Design review of an antibody Fv against a Paracoccus DUF1902 protein

This site on a DUF1902 domain-containing protein from Paracoccus asks a binder to cover nonpolar surface while accommodating the charges within it. Leucines and an alanine share a helical face with an aspartate, a nearby loop carries an arginine, and a strand adds a glutamate.

Target sequence: MSEAPIVVKVGWDGGAGVWVATSDDVRGLAVEADDFAKLNEKVKLALYDLIELNGFPHKGDEIPLNLVKEDTLSFAECA

Starting Fv: VH: EVQLVESGGGLVQPGGSLRLSCAASEISFRHNIMRWVRQAPGKGLEWVSDILDRGVSWYADSVKGRFSISRDNSKNTMYLQMSDLRAEDTAVYYCARGTPESPFGMNVWGQGTTVTVSS VL: DIQMTQSPASLSASVGDRVTISCQASQDILGFLNWYQHKPGRAPKLLIFDASNLHTGVPSRFSGSGSGTHFTLTISSLQPEDIATYYCLQEGGSPHTFGGGTKVEIK

The two are predicted to dock like this:
Amino acid sequence: MSEAPIVVKVGWDGGAGVWVATSDDVRGLAVEADDFAKLNEKVKLALYDLIELNGFPHKGDEIPLNLVKEDTLSFAECA
Amino acid sequence: EVQLVESGGGLVQPGGSLRLSCAASEISFRHNIMRWVRQAPGKGLEWVSDILDRGVSWYADSVKGRFSISRDNSKNTMYLQMSDLRAEDTAVYYCARGTPESPFGMNVWGQGTTVTVSS
Amino acid sequence: DIQMTQSPASLSASVGDRVTISCQASQDILGFLNWYQHKPGRAPKLLIFDASNLHTGVPSRFSGSGSGTHFTLTISSLQPEDIATYYCLQEGGSPHTFGGGTKVEIK
Repeated sequence: MSEAPIVVKVGWDGGAGVWVATSDDVRGLAVEADDFAKLNEKVKLALYDLIELNGFPHKGDEIPLNLVKEDTLSFAECA
Repeated sequence: EVQLVESGGGLVQPGGSLRLSCAASEISFRHNIMRWVRQAPGKGLEWVSDILDRGVSWYADSVKGRFSISRDNSKNTMYLQMSDLRAEDTAVYYCARGTPESPFGMNVWGQGTTVTVSS
Repeated sequence: DIQMTQSPASLSASVGDRVTISCQASQDILGFLNWYQHKPGRAPKLLIFDASNLHTGVPSRFSGSGSGTHFTLTISSLQPEDIATYYCLQEGGSPHTFGGGTKVEIK
């Protein structure tokens, strides 16, 4: 039985030199790391705690997790 | 009846270090977010840091790189290690804890401990 | 960082008056805003969590409303024990930020 994954949005903050992870699915998730592997580990550690605190509904022993980086192609005023 | 008690405040010179402690007398830290909040003389409240049960933590920009939050759940104690202290770190420091009803709402607070950074 | 603008900075009202305090966020924080009461020499006390939920044991004369960027705390009938400074705290983004506070006094 599959469940809908927790979606974690991941982005690079060039000004601070860190990866940043947040989620609309799990309140309180705001994780930073200068390395993506470190970010992924911190996200999992934080999610264990935050899921317990928020009572996030799930049916199995495992919850699927999607780390999603959204990016944009810019077509600013080409003339 | 539930209490958090801060300790470790005092007078320190700029560039110095202090470690604050926050101990619970009748509550467990397990499965709770713990928080430090400070108030400088004549100023409002400022959030300093949070820590989760498994140690993931966050800091205000003003203290990032200088302060380190930690917790020892077996002792029901949270710590704030402060380094490279500056005059603007002078404040009363409060610890606070959330509950399952309001994990982020911080409904249990200590009385505060005073840190003075002065030459 | 999300800036919280709290107004007024201070107010003076009579016992029984209705008092309204507002907080404006620089970015959408959904409903993730809490209200605290802080009296000198005392620890801060949670009044309202998540914009509108009254914390257990807080008198029903306190209420909160708002979402997005604009929030209010209302005391429907001011009592002498409500003399304090009131703070909003946003938890919609990191770092978490307090408003500047509103000092409430009795005339």

Numbering runs sequentially along each chain and follows no antibody scheme. Binder residues are marked VH or VL, and unmarked residues belong to the target. At the start, CDR-H2 lies against the helix around Asp49, CDR-H3 reaches Leu50, Leu53 and Arg27, and VL also meets Arg27. All structures and outcomes here are computed, and none has been confirmed by experiment. Each trial is made on, and compared with, the best design so far, called the current lead.

1. With alanine in place of VH Leu52 and glycine in place of VL Asp50, predicted binding is reduced. In the starting design, the CDR-H2 leucine rests against Ala46, Asp49 and Leu50, while the CDR-L2 aspartate forms a salt bridge with Arg27. The variant cannot be placed reliably, but such small residues would probably give up both the packing and the charge pair.

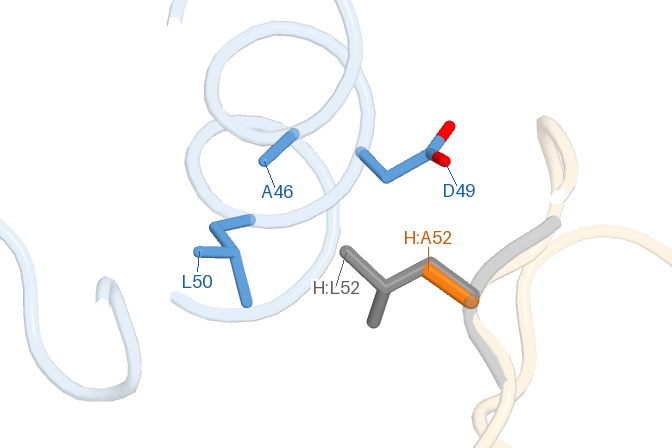
Alanine in place of VH Leu52, overlaid on the earlier pose near Ala46, Asp49 and Leu50, with the old side chain gray, the new one orange and target residues blue. The close-ups each come from a single predicted structure, whose polar contacts are dashed; the discussion ignores those that don't recur across predictions.

2. Methionine in place of VH Val56, together with tyrosine in place of VH Pro103, reduces predicted binding. The CDR-H2 valine sits against Leu45 and Ala46, and the CDR-H3 proline meets Leu53. Both replacements are larger and may crowd the helix, although there is no dependable structure of the variant to show this.

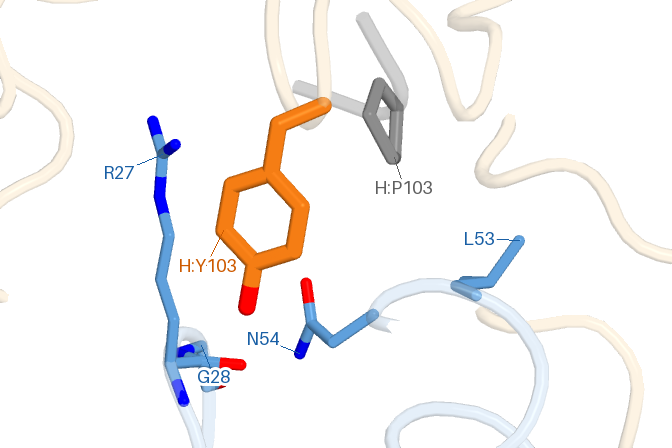
Tyrosine in place of VH Pro103, overlaid on the earlier pose near Arg27, Gly28, Leu53 and Asn54.

3. This trial puts serine in place of VH Arg30 and alanine in place of VH Pro103, and predicted binding is reduced. The CDR-H1 arginine has no consistent partner on the target, whereas the proline touches Leu53. The new contacts are uncertain. Alanine might loosen CDR-H3, but an indirect cost from removing the arginine is also possible.

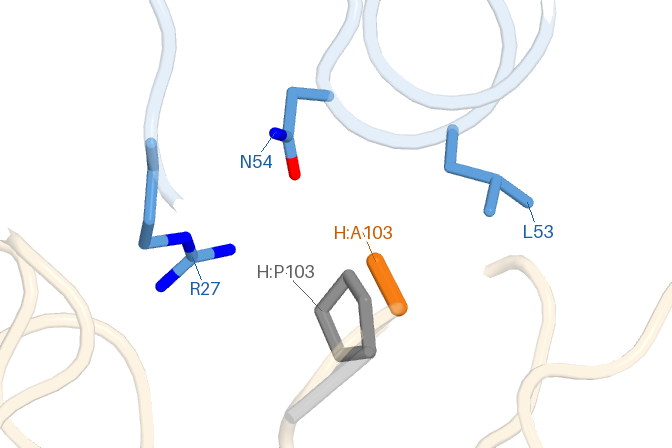
Alanine in place of VH Pro103, with Arg27, Leu53 and Asn54.

4. Asparagine in place of VH Phe104 and serine in place of VL Asp50 reduce predicted binding. Both original residues engage Arg27: the CDR-H3 ring lies against it and Leu50, and the aspartate pairs with its charge. No clear binding arrangement emerges for the variant. Small neutral polar groups are probably poor substitutes for either interaction.

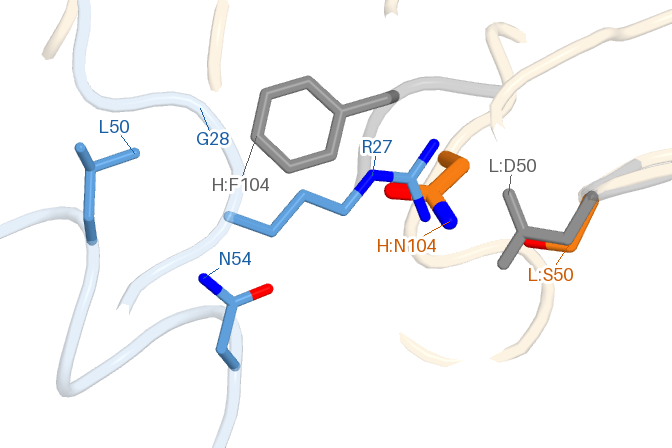
Asparagine in place of VH Phe104 and serine in place of VL Asp50, overlaid on the earlier pose near Arg27 and Leu50.

5. With tyrosine in place of both VH Asn32 and VH Trp58, predicted binding is reduced. The CDR-H1 asparagine makes no lasting target contact, while the CDR-H2 tryptophan leans on Ala30 and hydrogen bonds to its backbone. The variant's position on the target is unresolved, so the contacts cannot say which swap is responsible.

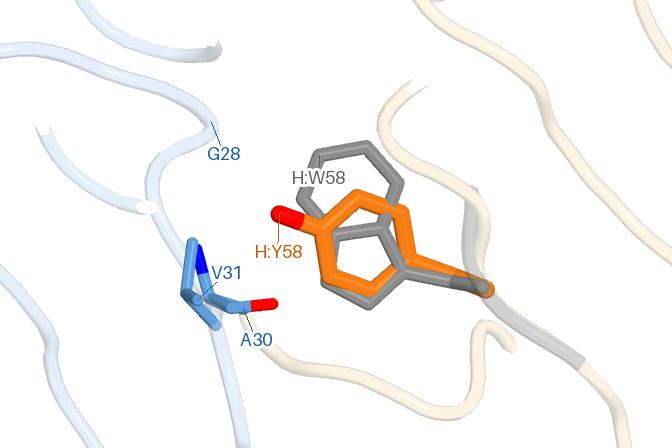
Tyrosine in place of VH Trp58, overlaid on the earlier pose near Gly28, Ala30 and Val31.

6. Tyrosine in place of both VH Arg54 and VH Val56 leaves predicted binding reduced. The CDR-H2 arginine lies along Leu45, Tyr48 and Asp49, holding the last through a salt bridge and a backbone hydrogen bond. The valine covers Leu45 and Ala46. Where the new rings sit is unclear, but tyrosine cannot supply the positive charge, and the added bulk may fit poorly.

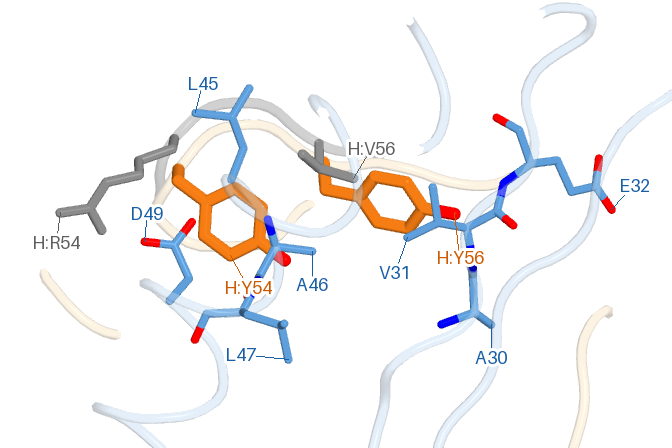
Tyrosine in place of VH Arg54 and VH Val56, overlaid on the earlier pose near Glu32, Leu45, Ala46 and Asp49.

7. Aspartate in place of VH Thr99 and leucine in place of VL Phe32 leave predicted binding essentially unchanged. VH position 99, in CDR-H3, has no regular contact before or after. In CDR-L1, leucine lies against Arg27 as phenylalanine does, suggesting that this contact does not require an aromatic ring. The starting design remains the current lead.

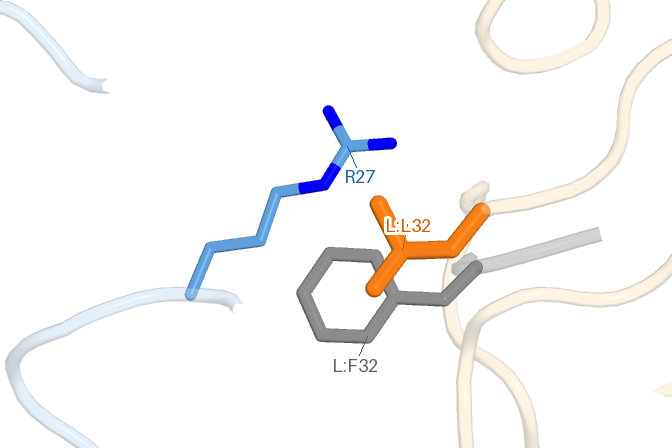
Leucine in place of VL Phe32, beside Arg27.

8. With tryptophan in place of VH Leu52 and aspartate in place of VH Phe104, predicted binding is reduced. The original side chains both touch Leu50, with the leucine also covering Ala46 and Asp49 and the phenylalanine reaching Arg27. The variant yields no trustworthy geometry. Tryptophan may be too large, and aspartate would bring charge to a nonpolar contact.

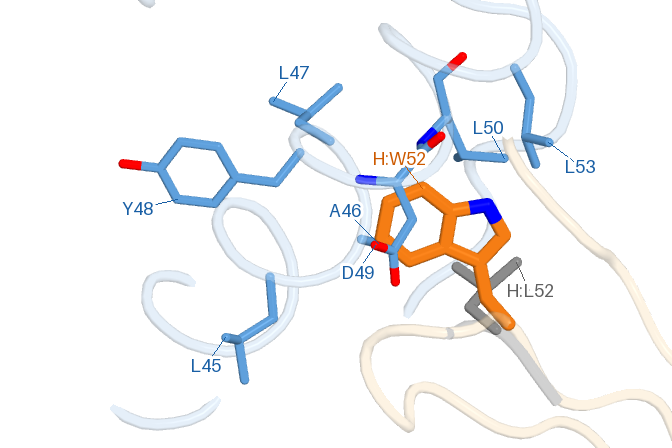
Tryptophan in place of VH Leu52, overlaid on the earlier pose near Ala46, Asp49, Leu50 and Leu53.

9. Leucine in place of VH Met34 and proline in place of VH Asp53 improve predicted binding. The CDR-H2 aspartate makes a backbone hydrogen bond to Asp49 but also brings like charges together. Proline simply rests against Asp49, plausibly easing repulsion and stiffening the loop. VH Arg54 gains a salt bridge to Glu52, while VH His31 loses its hydrogen bond and packing there. VH position 34 has no stable contact in either form, though it could help indirectly. Both swaps enter the current lead.

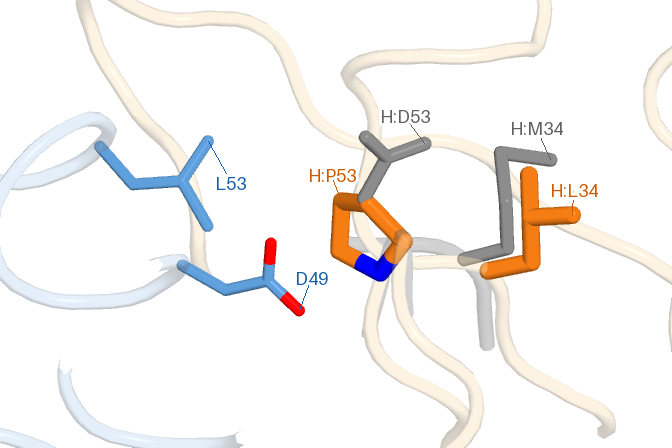
Proline in place of VH Asp53 and leucine in place of VH Met34, with Asp49 and Leu53.

10. This trial puts serine in place of VH Arg54 and threonine in place of VL Ser94, and predicted binding is greatly reduced. The arginine now bridges to Asp49 and Glu52 as well as covering Leu45 and Tyr48, whereas the CDR-L3 serine only grazes Ala30. The variant has no reliable placement, but losing the arginine's reach and charge seems the likelier cause.

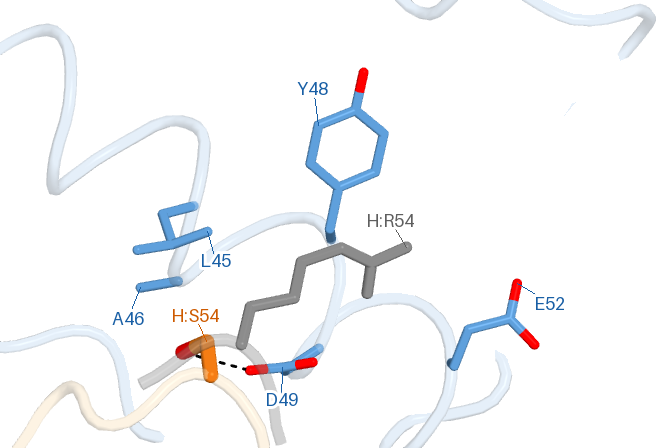
Serine in place of VH Arg54, with Leu45, Tyr48, Asp49 and Glu52.

11. With aspartate in place of VH Pro100 and threonine in place of VL Ser94, predicted binding is improved. VH position 100, in CDR-H3, has no persistent contact either way, and threonine brushes Ala30 as lightly as serine. VH Phe104 gains contact with Leu53, while salt bridges from VH Arg54 to Glu52 and from VL Glu91 to Arg27 disappear. CDR-H3 may settle better against the helix, though the contacts do not clearly explain the gain. Both swaps are carried forward, and the tolerance of threonine points further to the arginine in trial 10.

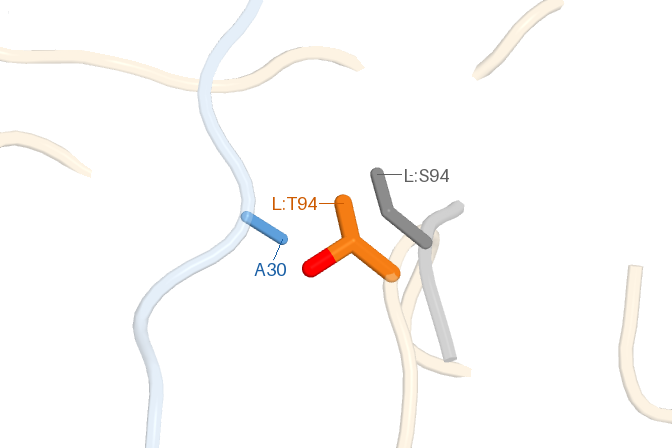
Threonine in place of VL Ser94, beside Ala30.

12. Tyrosine in place of both VH Leu52 and VH Phe104 sharply reduces predicted binding. VH Tyr52 keeps the contacts with Ala46, Asp49 and Leu50 and adds a hydrogen bond to the Gly28 backbone. VH Tyr104 hydrogen bonds to Asn54 and the Arg27 backbone but no longer touches Leu53. Other contacts appear too, including the salt bridge from VH Arg54 to Glu52. Added contacts evidently guarantee nothing, and burying the hydroxyls may cost more than their bonds return.

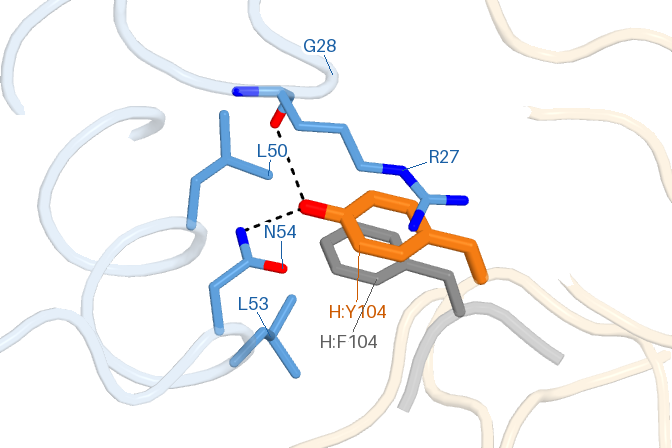
Tyrosine in place of VH Phe104, with Arg27, Gly28, Leu50, Leu53 and Asn54.

13. Serine in place of VH Arg54 and glycine in place of VH Phe104 leave predicted binding greatly reduced. In the current lead, the arginine spans Leu45, Tyr48 and Asp49, and the ring spans Arg27, Leu50, Leu53 and Asn54. The variant finds no convincing position, probably because the swaps together strip away much of the surface that meets the helix.

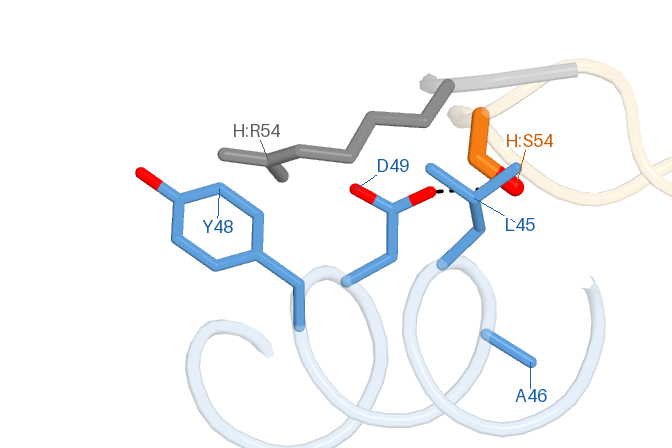
Serine in place of VH Arg54, with Leu45, Ala46, Tyr48 and Asp49.

14. With asparagine in place of VH Pro53 and alanine in place of VH Pro103, predicted binding is much reduced. Asparagine trades packing against Asp49 for a backbone hydrogen bond, and alanine still meets Leu53. VH Phe104 loses Leu53 and Asn54, although VH Val56 gains Lys42 and VL Thr94 sits closer against Ala30. One or both prolines may help by shaping the loops that position other side chains.

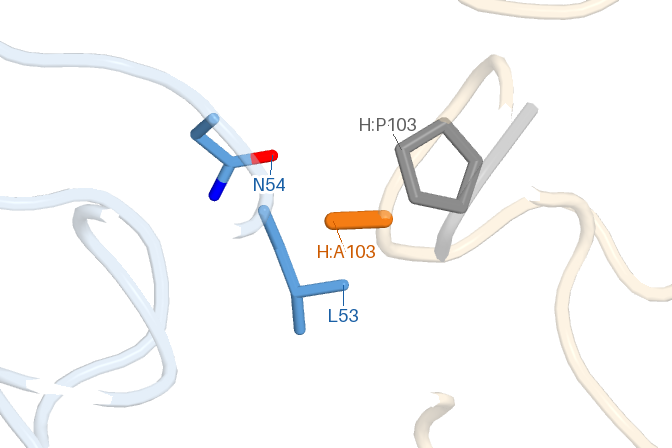
Alanine in place of VH Pro103, with Leu53 and Asn54.

15. Isoleucine in place of VH Pro53 and serine in place of VL Thr94 greatly reduce predicted binding. Isoleucine touches Leu53 as well as Asp49 and restores the backbone hydrogen bond, while serine makes fuller contact with Ala30. VH Phe104 again loses Leu53. Since asparagine and isoleucine are both uncharged, proline's shape may matter beyond its neutrality, although each trial includes a second swap.

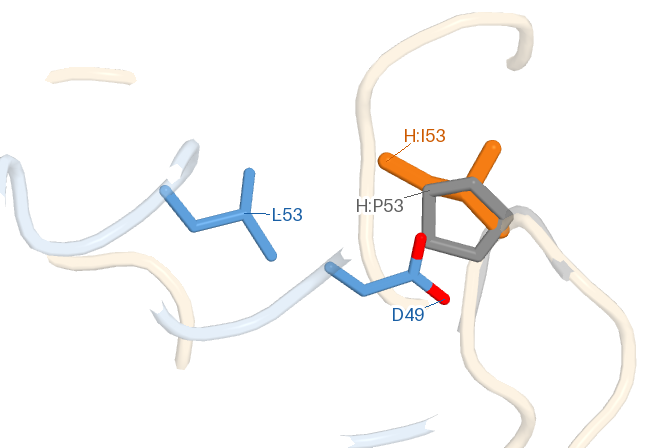
Isoleucine in place of VH Pro53, with Asp49 and Leu53.

16. This trial puts glycine in place of VH Trp58 and alanine in place of VH Asn107, and predicted binding is improved. Glycine gives up the tryptophan's hydrogen bond to the Ala30 backbone and its packing against Ala30 and Val31. VH position 107, in CDR-H3, has no consistent contact before or after. VH Val56 gains Lys42, but that also happens in trials 12 and 14, so the contacts leave this result unexplained. Both swaps join the current lead.

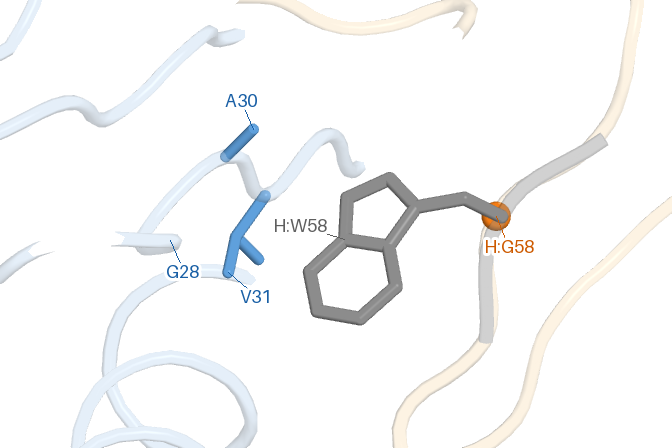
Glycine in place of VH Trp58, with Gly28, Ala30 and Val31.

17. With tyrosine in place of both VH Arg54 and VL Phe32, predicted binding is strongly reduced. The arginine pairs with Asp49 and lies along the helix, while the phenylalanine rests against Arg27. The new contacts cannot be assigned with confidence. Loss of the salt bridge would fit trials 6, 10 and 13, though the added hydroxyl on VL may contribute.

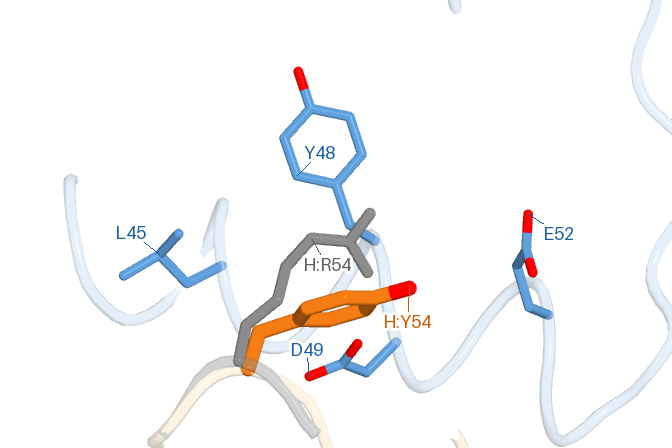
Tyrosine in place of VH Arg54, overlaid on the earlier pose near Leu45, Tyr48, Asp49 and Glu52.

The best design overall comes from trial 16 and carries VH Leu34, VH Pro53, VH Gly58, VH Asp100, VH Ala107 and VL Thr94. Its predicted binding is greatly improved over the start, and its interface is modelled with moderate confidence.

Final Fv: VH: EVQLVESGGGLVQPGGSLRLSCAASEISFRHNILRWVRQAPGKGLEWVSDILPRGVSGYADSVKGRFSISRDNSKNTMYLQMSDLRAEDTAVYYCARGTDESPFGMAVWGQGTTVTVSS VL: DIQMTQSPASLSASVGDRVTISCQASQDILGFLNWYQHKPGRAPKLLIFDASNLHTGVPSRFSGSGSGTHFTLTISSLQPEDIATYYCLQEGGTPHTFGGGTKVEIK

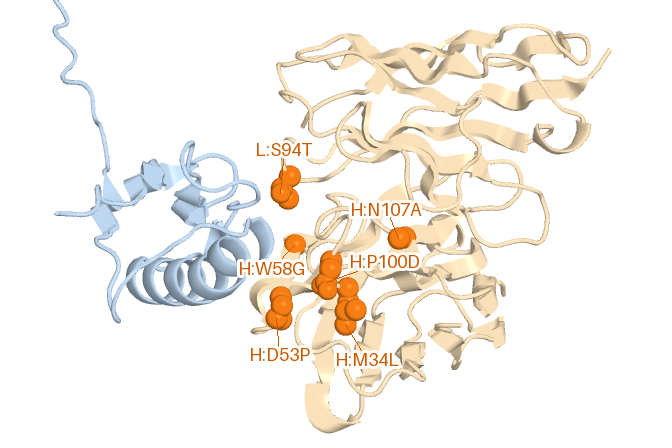
The whole final complex, with the target pale blue, the binder pale orange and side chains that differ from the start as orange spheres.

The predictions favor a binder that covers the helix with nonpolar side chains and answers the target's charges with opposite ones. Because the swaps come in pairs, the preference at any single position is an inference. In CDR-H2, the favored set is a long cationic side chain at VH Arg54 for Asp49, a rigid neutral residue at VH Pro53, and modest aliphatic groups at VH Leu52 and VH Val56. In CDR-H3, it is compact VH Pro103 against Leu53 and the nonpolar ring of VH Phe104 across Arg27, Leu50, Leu53 and Asn54.

Arg27 is also met by an acid at VL position 50 and a hydrophobic group at VL position 32, where leucine appears to serve as well as phenylalanine. VH Ile33 against Leu53 and the salt bridge from framework VH Lys64 to Glu32 remain in the final model but are untested, while the contacts of VH Trp58 appear dispensable.

The predictions argue against placing an acid beside Asp49, replacing the prolines at VH positions 53 and 103, or shortening VH Leu52, VH Arg54 or VH Phe104. They also disfavor adding tyrosine or tryptophan against the helix, even where new hydrogen bonds form.